# Mutations in a minibinder against a bacterial molybdate-binding protein

The target was a bacterial molybdate ABC transporter substrate-binding protein.

Target sequence: MNLSKPVLFICALLLSLSAHAEKITIAAAADLKFAMDEIVTTFKKTNPADELDVVYGSSGNFNTQIQQGAPYDLFFSADIGFARELFKNGLAASDVMPYAVGRIVLWSASHDATKMNLDSLSDPKITRIAIANPKHAPYGRRAEEALRAAGLWDKLAPKLVYGENIAQTAQFVQTGNAQVGIVALSLAVNPELANKGGYWLIPDKLHAPLEQGFVVTKRAAGNGLAKKFADYMGSKPARAVMTKYGFVLPGDVASK

Starting binder sequence: MKKRVTFEIKDNKVDEEKLKKLGFSDDLIEIIKFAIETFEGNELIKEIKNKKGELYELRFKRI

Predicted complex (target, then binder):
Amino acid sequence: MNLSKPVLFICALLLSLSAHAEKITIAAAADLKFAMDEIVTTFKKTNPADELDVVYGSSGNFNTQIQQGAPYDLFFSADIGFARELFKNGLAASDVMPYAVGRIVLWSASHDATKMNLDSLSDPKITRIAIANPKHAPYGRRAEEALRAAGLWDKLAPKLVYGENIAQTAQFVQTGNAQVGIVALSLAVNPELANKGGYWLIPDKLHAPLEQGFVVTKRAAGNGLAKKFADYMGSKPARAVMTKYGFVLPGDVASK
Amino acid sequence: MKKRVTFEIKDNKVDEEKLKKLGFSDDLIEIIKFAIETFEGNELIKEIKNKKGELYELRFKRI
């Protein structure tokens, strides 16, 4: 009878491997696509056994889905109000942690955006303008606010093409589905995506600030990896990546 | 290396076995199901990596 030590050792080893593997799933605002991918890549170099899945999308949709029980362990919202809503509703296991202020830009693959402003969008040769869907995307709401502040919303409405999130909106611009878009600065400054037309920074007085915050969700309360990654977001390496992609960080607003 | 796959969905139900065969974990399949329950209109396009890190563009069309 040979069910003794070798079989027991193999079972114990398998249980041990299972017990050491931690996993989180991150709901991340789509303006974080490049920054968060880089942060996770760097984080995994010192944590190679850990599994981190990042799902990018609009923060309004994530808020609805998490309220309905979707199994996300962290939520990075481009609108801090959504993170605050989860906290108020008992769906957070952490305080709301501000992490950035975002900016919006005009961006084009076919036009020199550095020579544009919002009034340029009225040109009859511009027939498709991409924004994120303002019903649930924070960047879409700020785009609507800016267009309304300029008196352009109703006039431009027939030209609008809606992305489900700000990364899809940027993709519409890159592929020519839209000739111009209002996109996140963080996406427009990526050198691998840089369009020859550059971008035009939309004045922040035309819209409410894009204050951004994250929470550890209630379901992740006992998840050590979720806590470790949340803490990592405050580290010098993670903050450097965020600044590289054009995010303004808490505590840095007045320095540059 | 983005792979494109289309699903036809009825009553917001998706073929979970097809998602498993594409390498999506149970947690990611549950996330996809919540996205299907919450999107507006007749078509959802979701970009998401499977458990092997392979990037997919999943298109869900309501029928």

All structures and binding effects reported here were computed, not measured.

## p.Phe34Leu/p.Thr38Asp

Following p.Phe34Leu/p.Thr38Asp, the target was predicted to be bound far more weakly than by the starting design, which remained the baseline. In the binder's second helix, Phe34 had rested against target Gln65 and the stretch from Gln68 to Pro71, while Thr38 had hydrogen-bonded to target Gln65. The mutant could not be placed reliably on the target. Lost aromatic surface or the added charge may have been responsible.

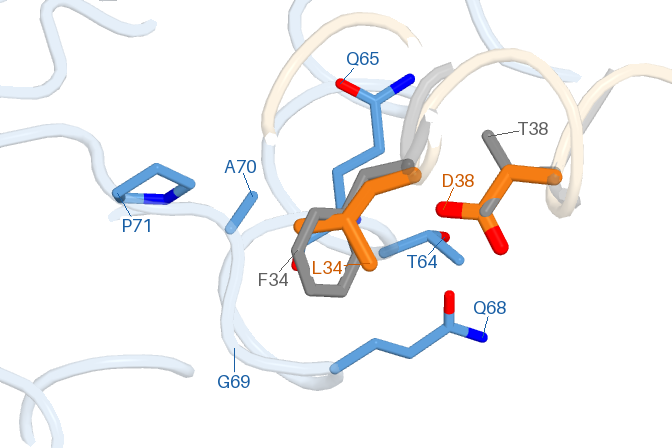
p.Phe34Leu/p.Thr38Asp overlaid on the baseline pose near target Thr64, Gln65 and Gln68 to Pro71, with old side chains gray, new ones orange and target residues blue. Only one of the repeated predictions is pictured each time, with dashes for its possible hydrogen bonds; some don't hold up in repeat predictions, and the text doesn't count them.

## p.Asp27Ile/p.Thr38Ser

The pair p.Asp27Ile/p.Thr38Ser was predicted to weaken binding greatly and was discarded. Binder Asp27 had only grazed target Lys23, Pro71 and Arg219. Serine preserved the hydroxyl of binder Thr38 but removed its methyl group, which may have aided packing against target Gln65. No dependable bound structure emerged to support that reading.

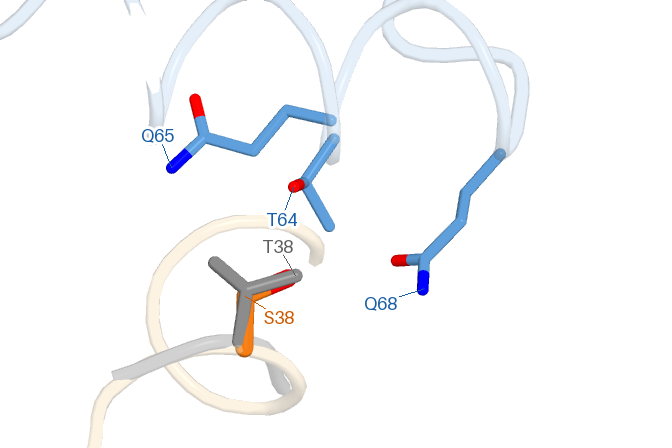
p.Thr38Ser overlaid on the baseline pose near target Thr64, Gln65 and Gln68.

## p.Asp27Ile/p.Glu47Lys

The mutant p.Asp27Ile/p.Glu47Lys was classified by computation as strongly affinity-reducing, and the baseline stood. Glu47, in the binder's second strand, had formed a salt bridge with target Lys33, which a lysine would be expected to repel. However, the mutant's placement was uncertain, and p.Asp27Ile, shared with the previous mutant, could also have contributed.

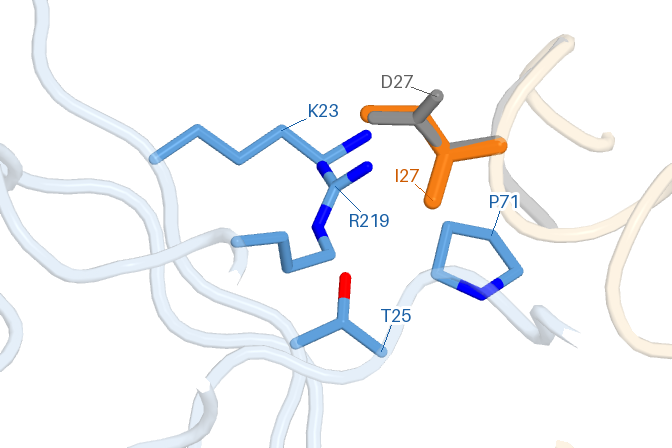
p.Asp27Ile overlaid on the baseline pose near target Lys23, Thr25, Pro71 and Arg219.

## p.Leu28Gln

When p.Leu28Gln was introduced, predicted affinity fell sharply, and the mutation was dropped. Leu28, in the binder's second helix, had packed against target Asp53, whereas glutamine hardly reached it. Although that neighbour was charged, the position appeared to need nonpolar bulk, perhaps also to seat the helix against the rest of the binder.

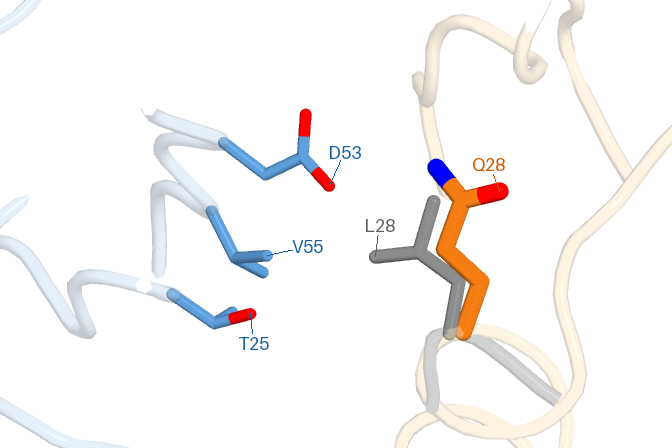
p.Leu28Gln beside target Thr25, Asp53 and Val55.

## p.Phe34Val/p.Lys46Leu

After p.Phe34Val/p.Lys46Leu, the target was predicted to be bound better, and this mutant became the baseline. Binder Val34 covered less of the target than phenylalanine had, retaining Gln65 and Ala70. In the second strand, Leu46 packed against target Val55, which lysine had only brushed. Binder Thr38 lost its hydrogen bond to target Gln65 but gained packing against Gln68. The hydrophobic pairing of leucine with valine was a plausible source of the gain, although neither mutation was tested alone.

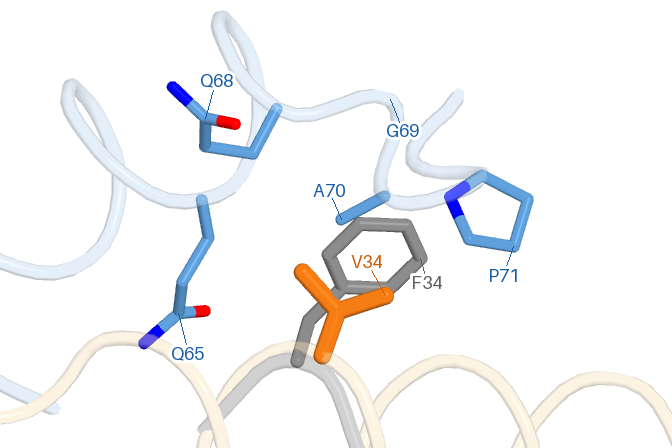
p.Phe34Val beside target Gln65 and Gln68 to Pro71.

## p.Leu44Asp

The mutation p.Leu44Asp was predicted to strengthen binding greatly and was carried forward. Leu44, in the binder's second strand, had made no consistent contact, whereas aspartate hydrogen-bonded to target Asn61. Its neighbours also engaged: binder Glu43 packed against target Glu164, and the backbone of binder Ile45 hydrogen-bonded to target Asn165. A short hydrogen-bond acceptor seemed to suit this polar patch and may have settled the strand against it.

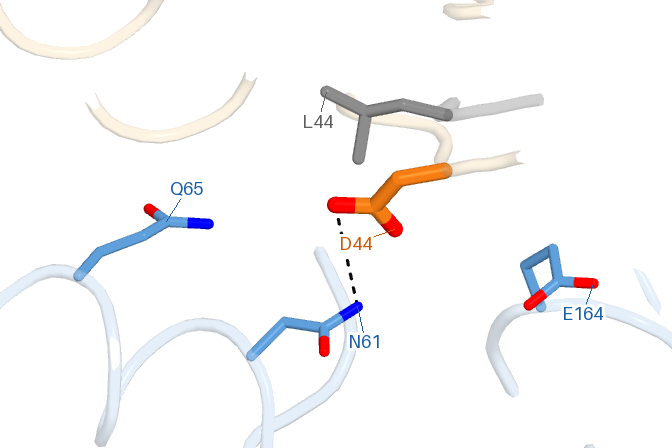
p.Leu44Asp beside target Asn61, Gln65 and Glu164.

## p.Val34Gln

Modelling classed p.Val34Gln as strongly affinity-reducing, so valine was retained. Glutamine kept contact with target Ala70 and hydrogen-bonded to its backbone, but gave up the packing against Gln65. Binder Glu30 and Ala35 lost their packing against target Pro71 and Gln65, respectively. At target Lys23, a salt bridge from binder Asp27 replaced a hydrogen bond from Ser25. The new polar contacts apparently did not repay the packing lost along the helix.

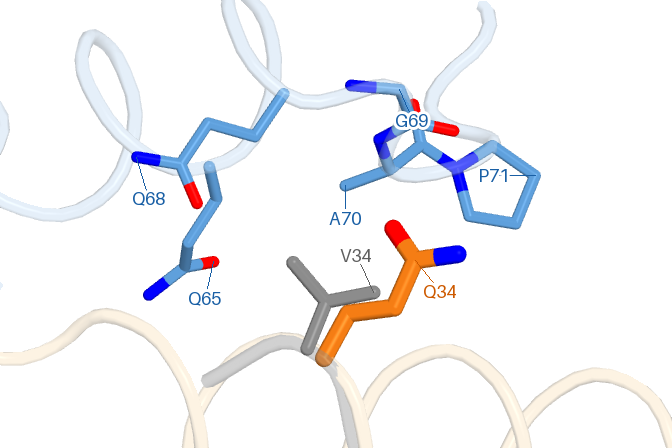
p.Val34Gln beside target Gln65 and Gln68 to Pro71.

## p.Asp44Thr/p.Glu57Asp

With p.Asp44Thr/p.Glu57Asp in the binder, predicted affinity fell, and neither mutation was kept. Thr44 hydrogen-bonded to target Glu164 instead of Asn61, and binder Glu43, Ile45 and Leu46 lost their respective interactions with target Glu164, Asn165 and Val55. Shortening Glu57, in the binder's third strand, removed only a marginal contact with target Gln171, so disruption around position 44 was the likelier cause.

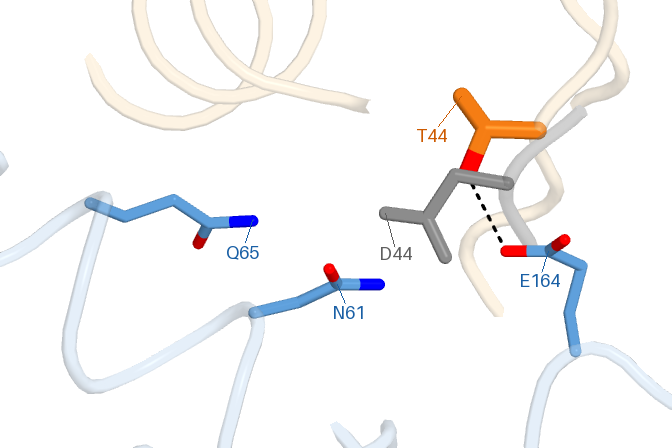
p.Asp44Thr beside target Asn61, Gln65 and Glu164.

## p.Asp27Pro/p.Leu46Ile

Following p.Asp27Pro/p.Leu46Ile, the target was expected to be bound about as well as by the baseline, which was retained. Binder Ile46 lay against target Val55 as leucine had, and Pro27, like aspartate, only skimmed target Pro71. Binder Ser25 lost its hydrogen bond to target Lys23, and binder Ala35 its packing against target Gln65, without evident net cost. Position 46 appeared to accept either branched hydrophobic residue.

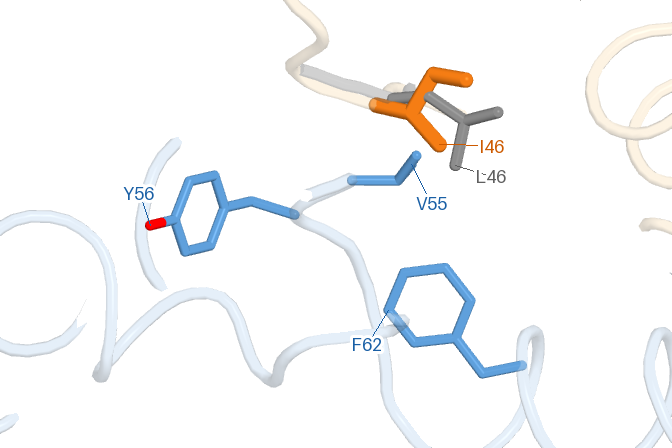
p.Leu46Ile beside target Val55, Tyr56 and Phe62.

## p.Ile45Val/p.Ile48Met

In the calculations, p.Ile45Val/p.Ile48Met strengthened binding, and this mutant became the baseline. Binder Val45 kept isoleucine's backbone hydrogen bond to target Asn165 and its packing against Gln168, and added contact with Glu164. Binder Met48 met target Val55, as isoleucine had. The hydrogen bond from binder Ser25 to target Lys23 was lost, as was packing between binder Glu47 and target Tyr56. The strand may have fitted more closely, but the gain could not be assigned to either mutation.

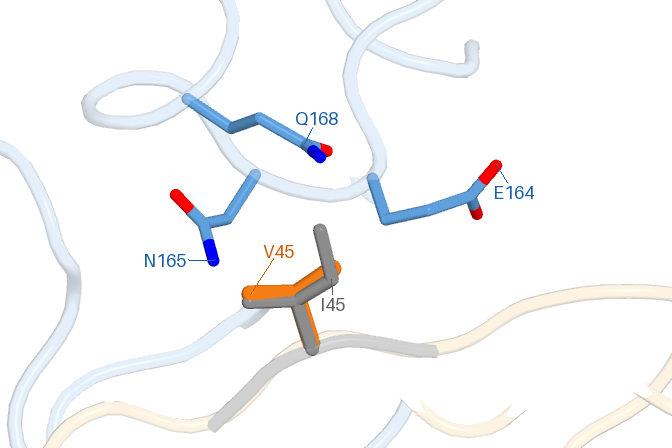
p.Ile45Val beside target Glu164, Asn165 and Gln168.

## p.Lys2Tyr/p.Asp44His

The computed classification of p.Lys2Tyr/p.Asp44His was affinity-reducing, and the pair was set aside. Tyrosine lacked the hydrogen bond that binder Lys2 had made to target Gln171. Binder His44 still bonded to target Asn61 and added bonds to Gln65 and Glu164, and its strand gained further contacts. However, binder Glu30, Val34 and Thr38 lost packing against target Pro71, Gln65 and Thr64, respectively. The bulkier histidine may have favored the strand at the helix's expense, though its effect was not isolated.

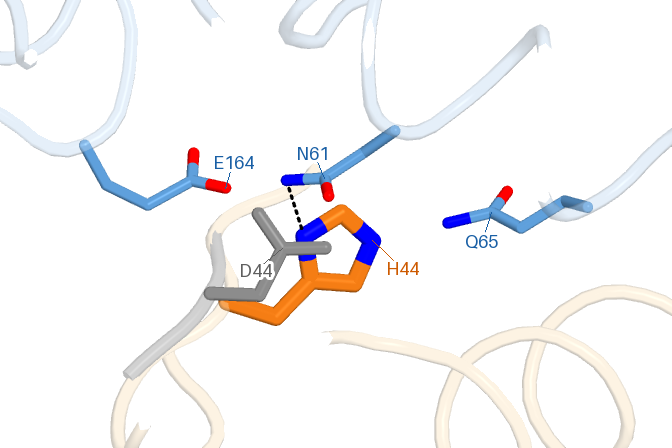
p.Asp44His beside target Asn61, Gln65 and Glu164.

## p.Glu30Asp

When p.Glu30Asp was introduced, predicted affinity held roughly steady, and the baseline was unchanged. The shorter side chain barely reached target Pro71, against which glutamate had packed, while binder Val34 gained contact with target Gln68. The packing at position 30 was probably either minor or compensated.

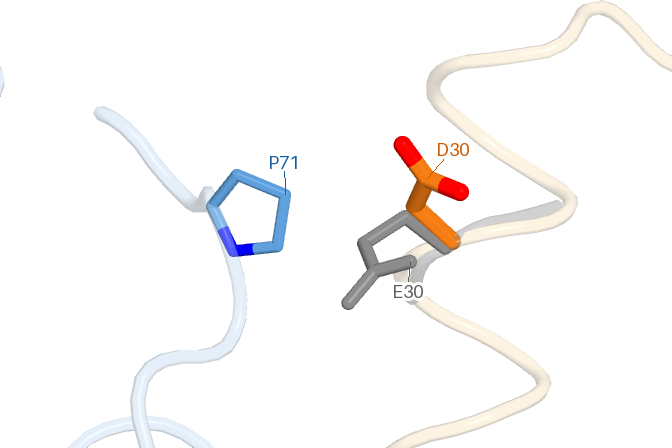
p.Glu30Asp beside target Pro71.

## p.Glu57Arg

After p.Glu57Arg, modelled binding was about equal to that of the baseline, and the mutation was not adopted. Arginine packed against and hydrogen-bonded to target Gln171, which glutamate had scarcely contacted. Binder Glu43 also bonded to target Gln168 and no longer sat close to the like charge of target Glu164. Yet binder Lys2 and Arg4 lost their own bonds to target Gln171, suggesting that interactions were exchanged rather than added.

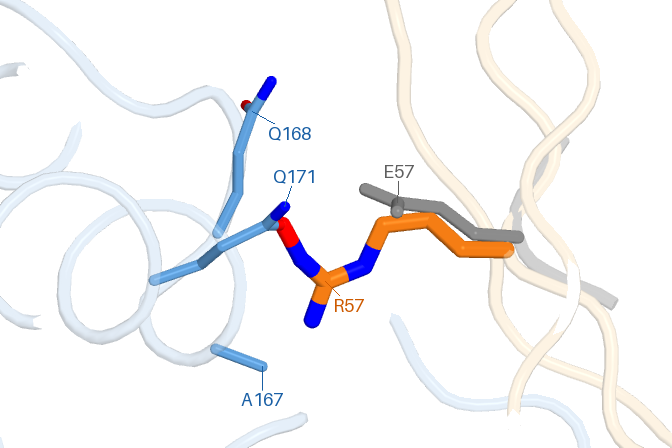
p.Glu57Arg beside target Ala167, Gln168 and Gln171.

## p.Val34Glu/p.Glu47Phe

The pair p.Val34Glu/p.Glu47Phe was predicted to weaken binding severely and was rejected. Binder Glu34 kept contact with target Ala70 but not Gln65, and its helix lost packing against target Pro71 and Thr64. Binder Phe47 gave up the salt bridge to target Lys33 but lay against target Lys33, Tyr56, Ala167 and Gln168, preserving the backbone hydrogen bond with Tyr56. A new salt bridge joined binder Lys49 to target Asp37. The resemblance to p.Val34Gln pointed to the long polar residue at position 34 as the main liability.

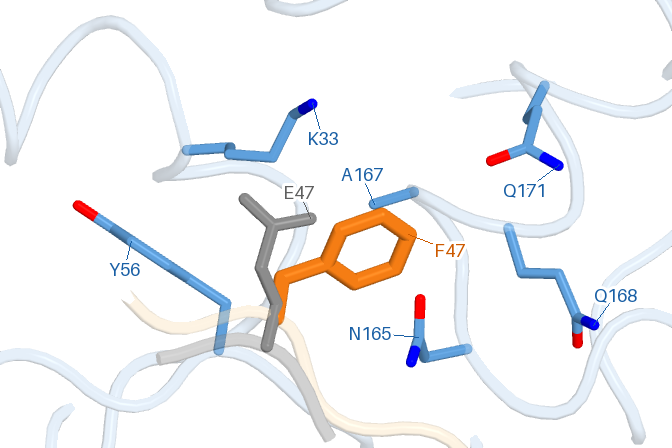
p.Glu47Phe beside target Lys33, Tyr56, Asn165, Ala167, Gln168 and Gln171.

## p.Ala35His

The mutant p.Ala35His was computed to be affinity-reducing, so alanine stayed. Binder Ala35 had packed against target Gln65. Histidine retained that contact, reached target Phe62 and hydrogen-bonded to target Gln65 and Tyr72, but binder Thr38 lost its packing against target Thr64. Despite its added contacts, the larger side chain may have prevented the helix from lying close.

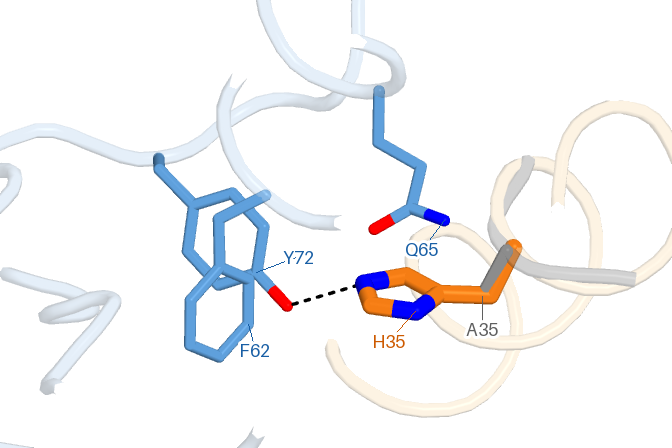
p.Ala35His beside target Phe62, Gln65 and Tyr72.

## p.Ala35Glu/p.Glu47Phe

Putting p.Ala35Glu/p.Glu47Phe into the binder lowered predicted affinity, and the baseline stood. Glu35 added a hydrogen bond to target Gln65, and Phe47 again traded its salt bridge for broader packing. Binder Arg4, Glu30 and Thr38 lost their respective interactions with target Gln171, Pro71 and Thr64. The result was consistent with a need for a small residue at position 35, although phenylalanine may have contributed.

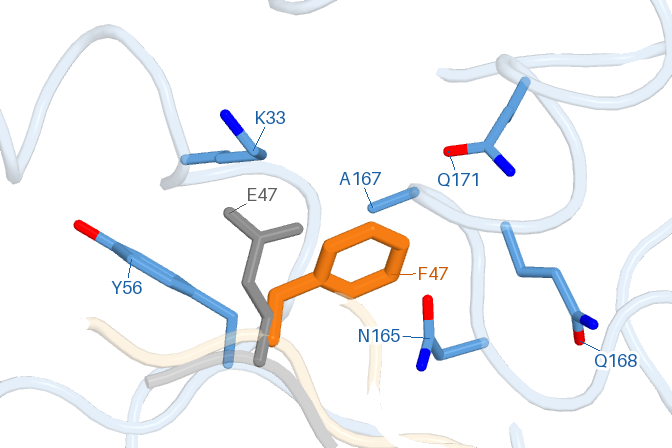
p.Glu47Phe among target Lys33, Tyr56, Asn165, Ala167, Gln168 and Gln171.

## p.Glu43Arg/p.Glu47Phe

Following p.Glu43Arg/p.Glu47Phe, the target was predicted to be bound about as well as by the baseline, and neither mutation was carried forward. Binder Arg43 still packed against target Glu164, now without the pairing of negative charges, and Phe47 made the same trade as before. Either both mutations were nearly neutral or their effects cancelled. This made positions 34 and 35 the likelier sources of the earlier losses in mutants containing Phe47.

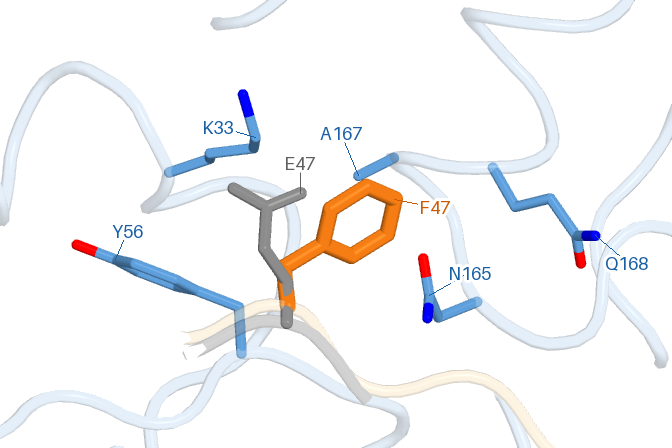
p.Glu47Phe beside target Lys33, Tyr56, Asn165, Ala167 and Gln168.

## p.Arg4Ile/p.Glu57Gln

The pair p.Arg4Ile/p.Glu57Gln was predicted to leave binding essentially unchanged and was not adopted. Isoleucine, in the binder's first strand, could not reproduce arginine's hydrogen bond to target Gln171. Binder Lys2 also lost its bond to that residue, while Gln57 formed one. The packing of binder Glu47 shifted from target Lys33 to Tyr56. Target Gln171 again seemed to accept interchangeable partners.

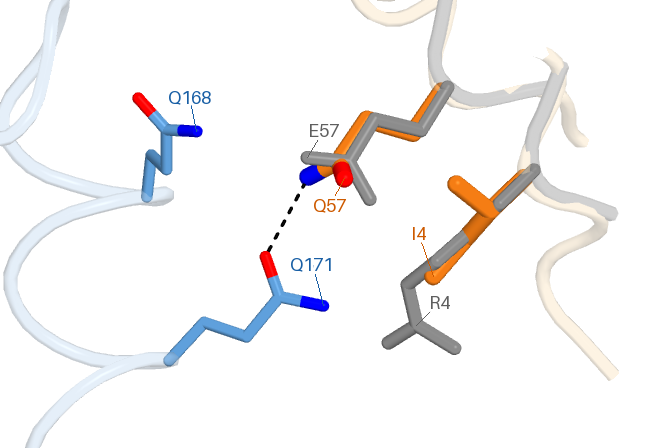
p.Arg4Ile/p.Glu57Gln beside target Gln168 and Gln171.

## Combined mutations: p.Phe34Val/p.Leu44Asp/p.Ile45Val/p.Lys46Leu/p.Ile48Met

The best design carried p.Phe34Val/p.Leu44Asp/p.Ile45Val/p.Lys46Leu/p.Ile48Met. It was predicted to bind far better than the starting design, and its interface was modelled with confidence.

Final binder sequence: MKKRVTFEIKDNKVDEEKLKKLGFSDDLIEIIKVAIETFEGNEDVLEMKNKKGELYELRFKRI

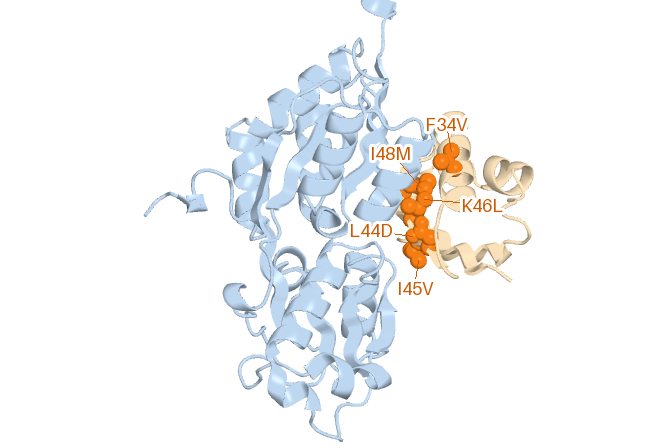
The whole final complex, with the target pale blue, the binder pale orange and side chains differing from the start shown as orange spheres.

The predictions favored a binder whose second helix and second strand engaged the target together. Along the helix, they favored nonpolar side chains: leucine at 28 against target Asp53, valine at 34 against target Gln65 and Ala70, and a small alanine at 35 against target Gln65. Binder Ile31, never varied, packed against target Thr25, Pro71 and Tyr72. Binder Thr38 lay against target Thr64 and Gln68 and was replaced only in double mutants, both predicted to bind far worse.

Along the strand, the clearest predicted preference was aspartate at 44, hydrogen-bonded to target Asn61. The favored design also had valine at 45 against target Glu164 and Gln168, leucine at 46 against target Val55 and Phe62, and methionine at 48 against target Val55. The binder backbone at 45 and 47 bonded to target Asn165 and Tyr56, respectively. Binder Glu47 paired with target Lys33, although phenylalanine was tolerated there alongside Arg43. Shortening binder Glu30 or exchanging the partners of target Gln171 through positions 4 and 57 made little predicted difference.

The predictions disfavored glutamine at binder position 28, long polar residues at 34 and larger residues at 35. Less certainly, because the evidence came from double mutants, they disfavored isoleucine at 27, threonine or histidine at 44 and lysine at 47. Added hydrogen bonds did not improve predicted binding when they came with lost packing along the helix.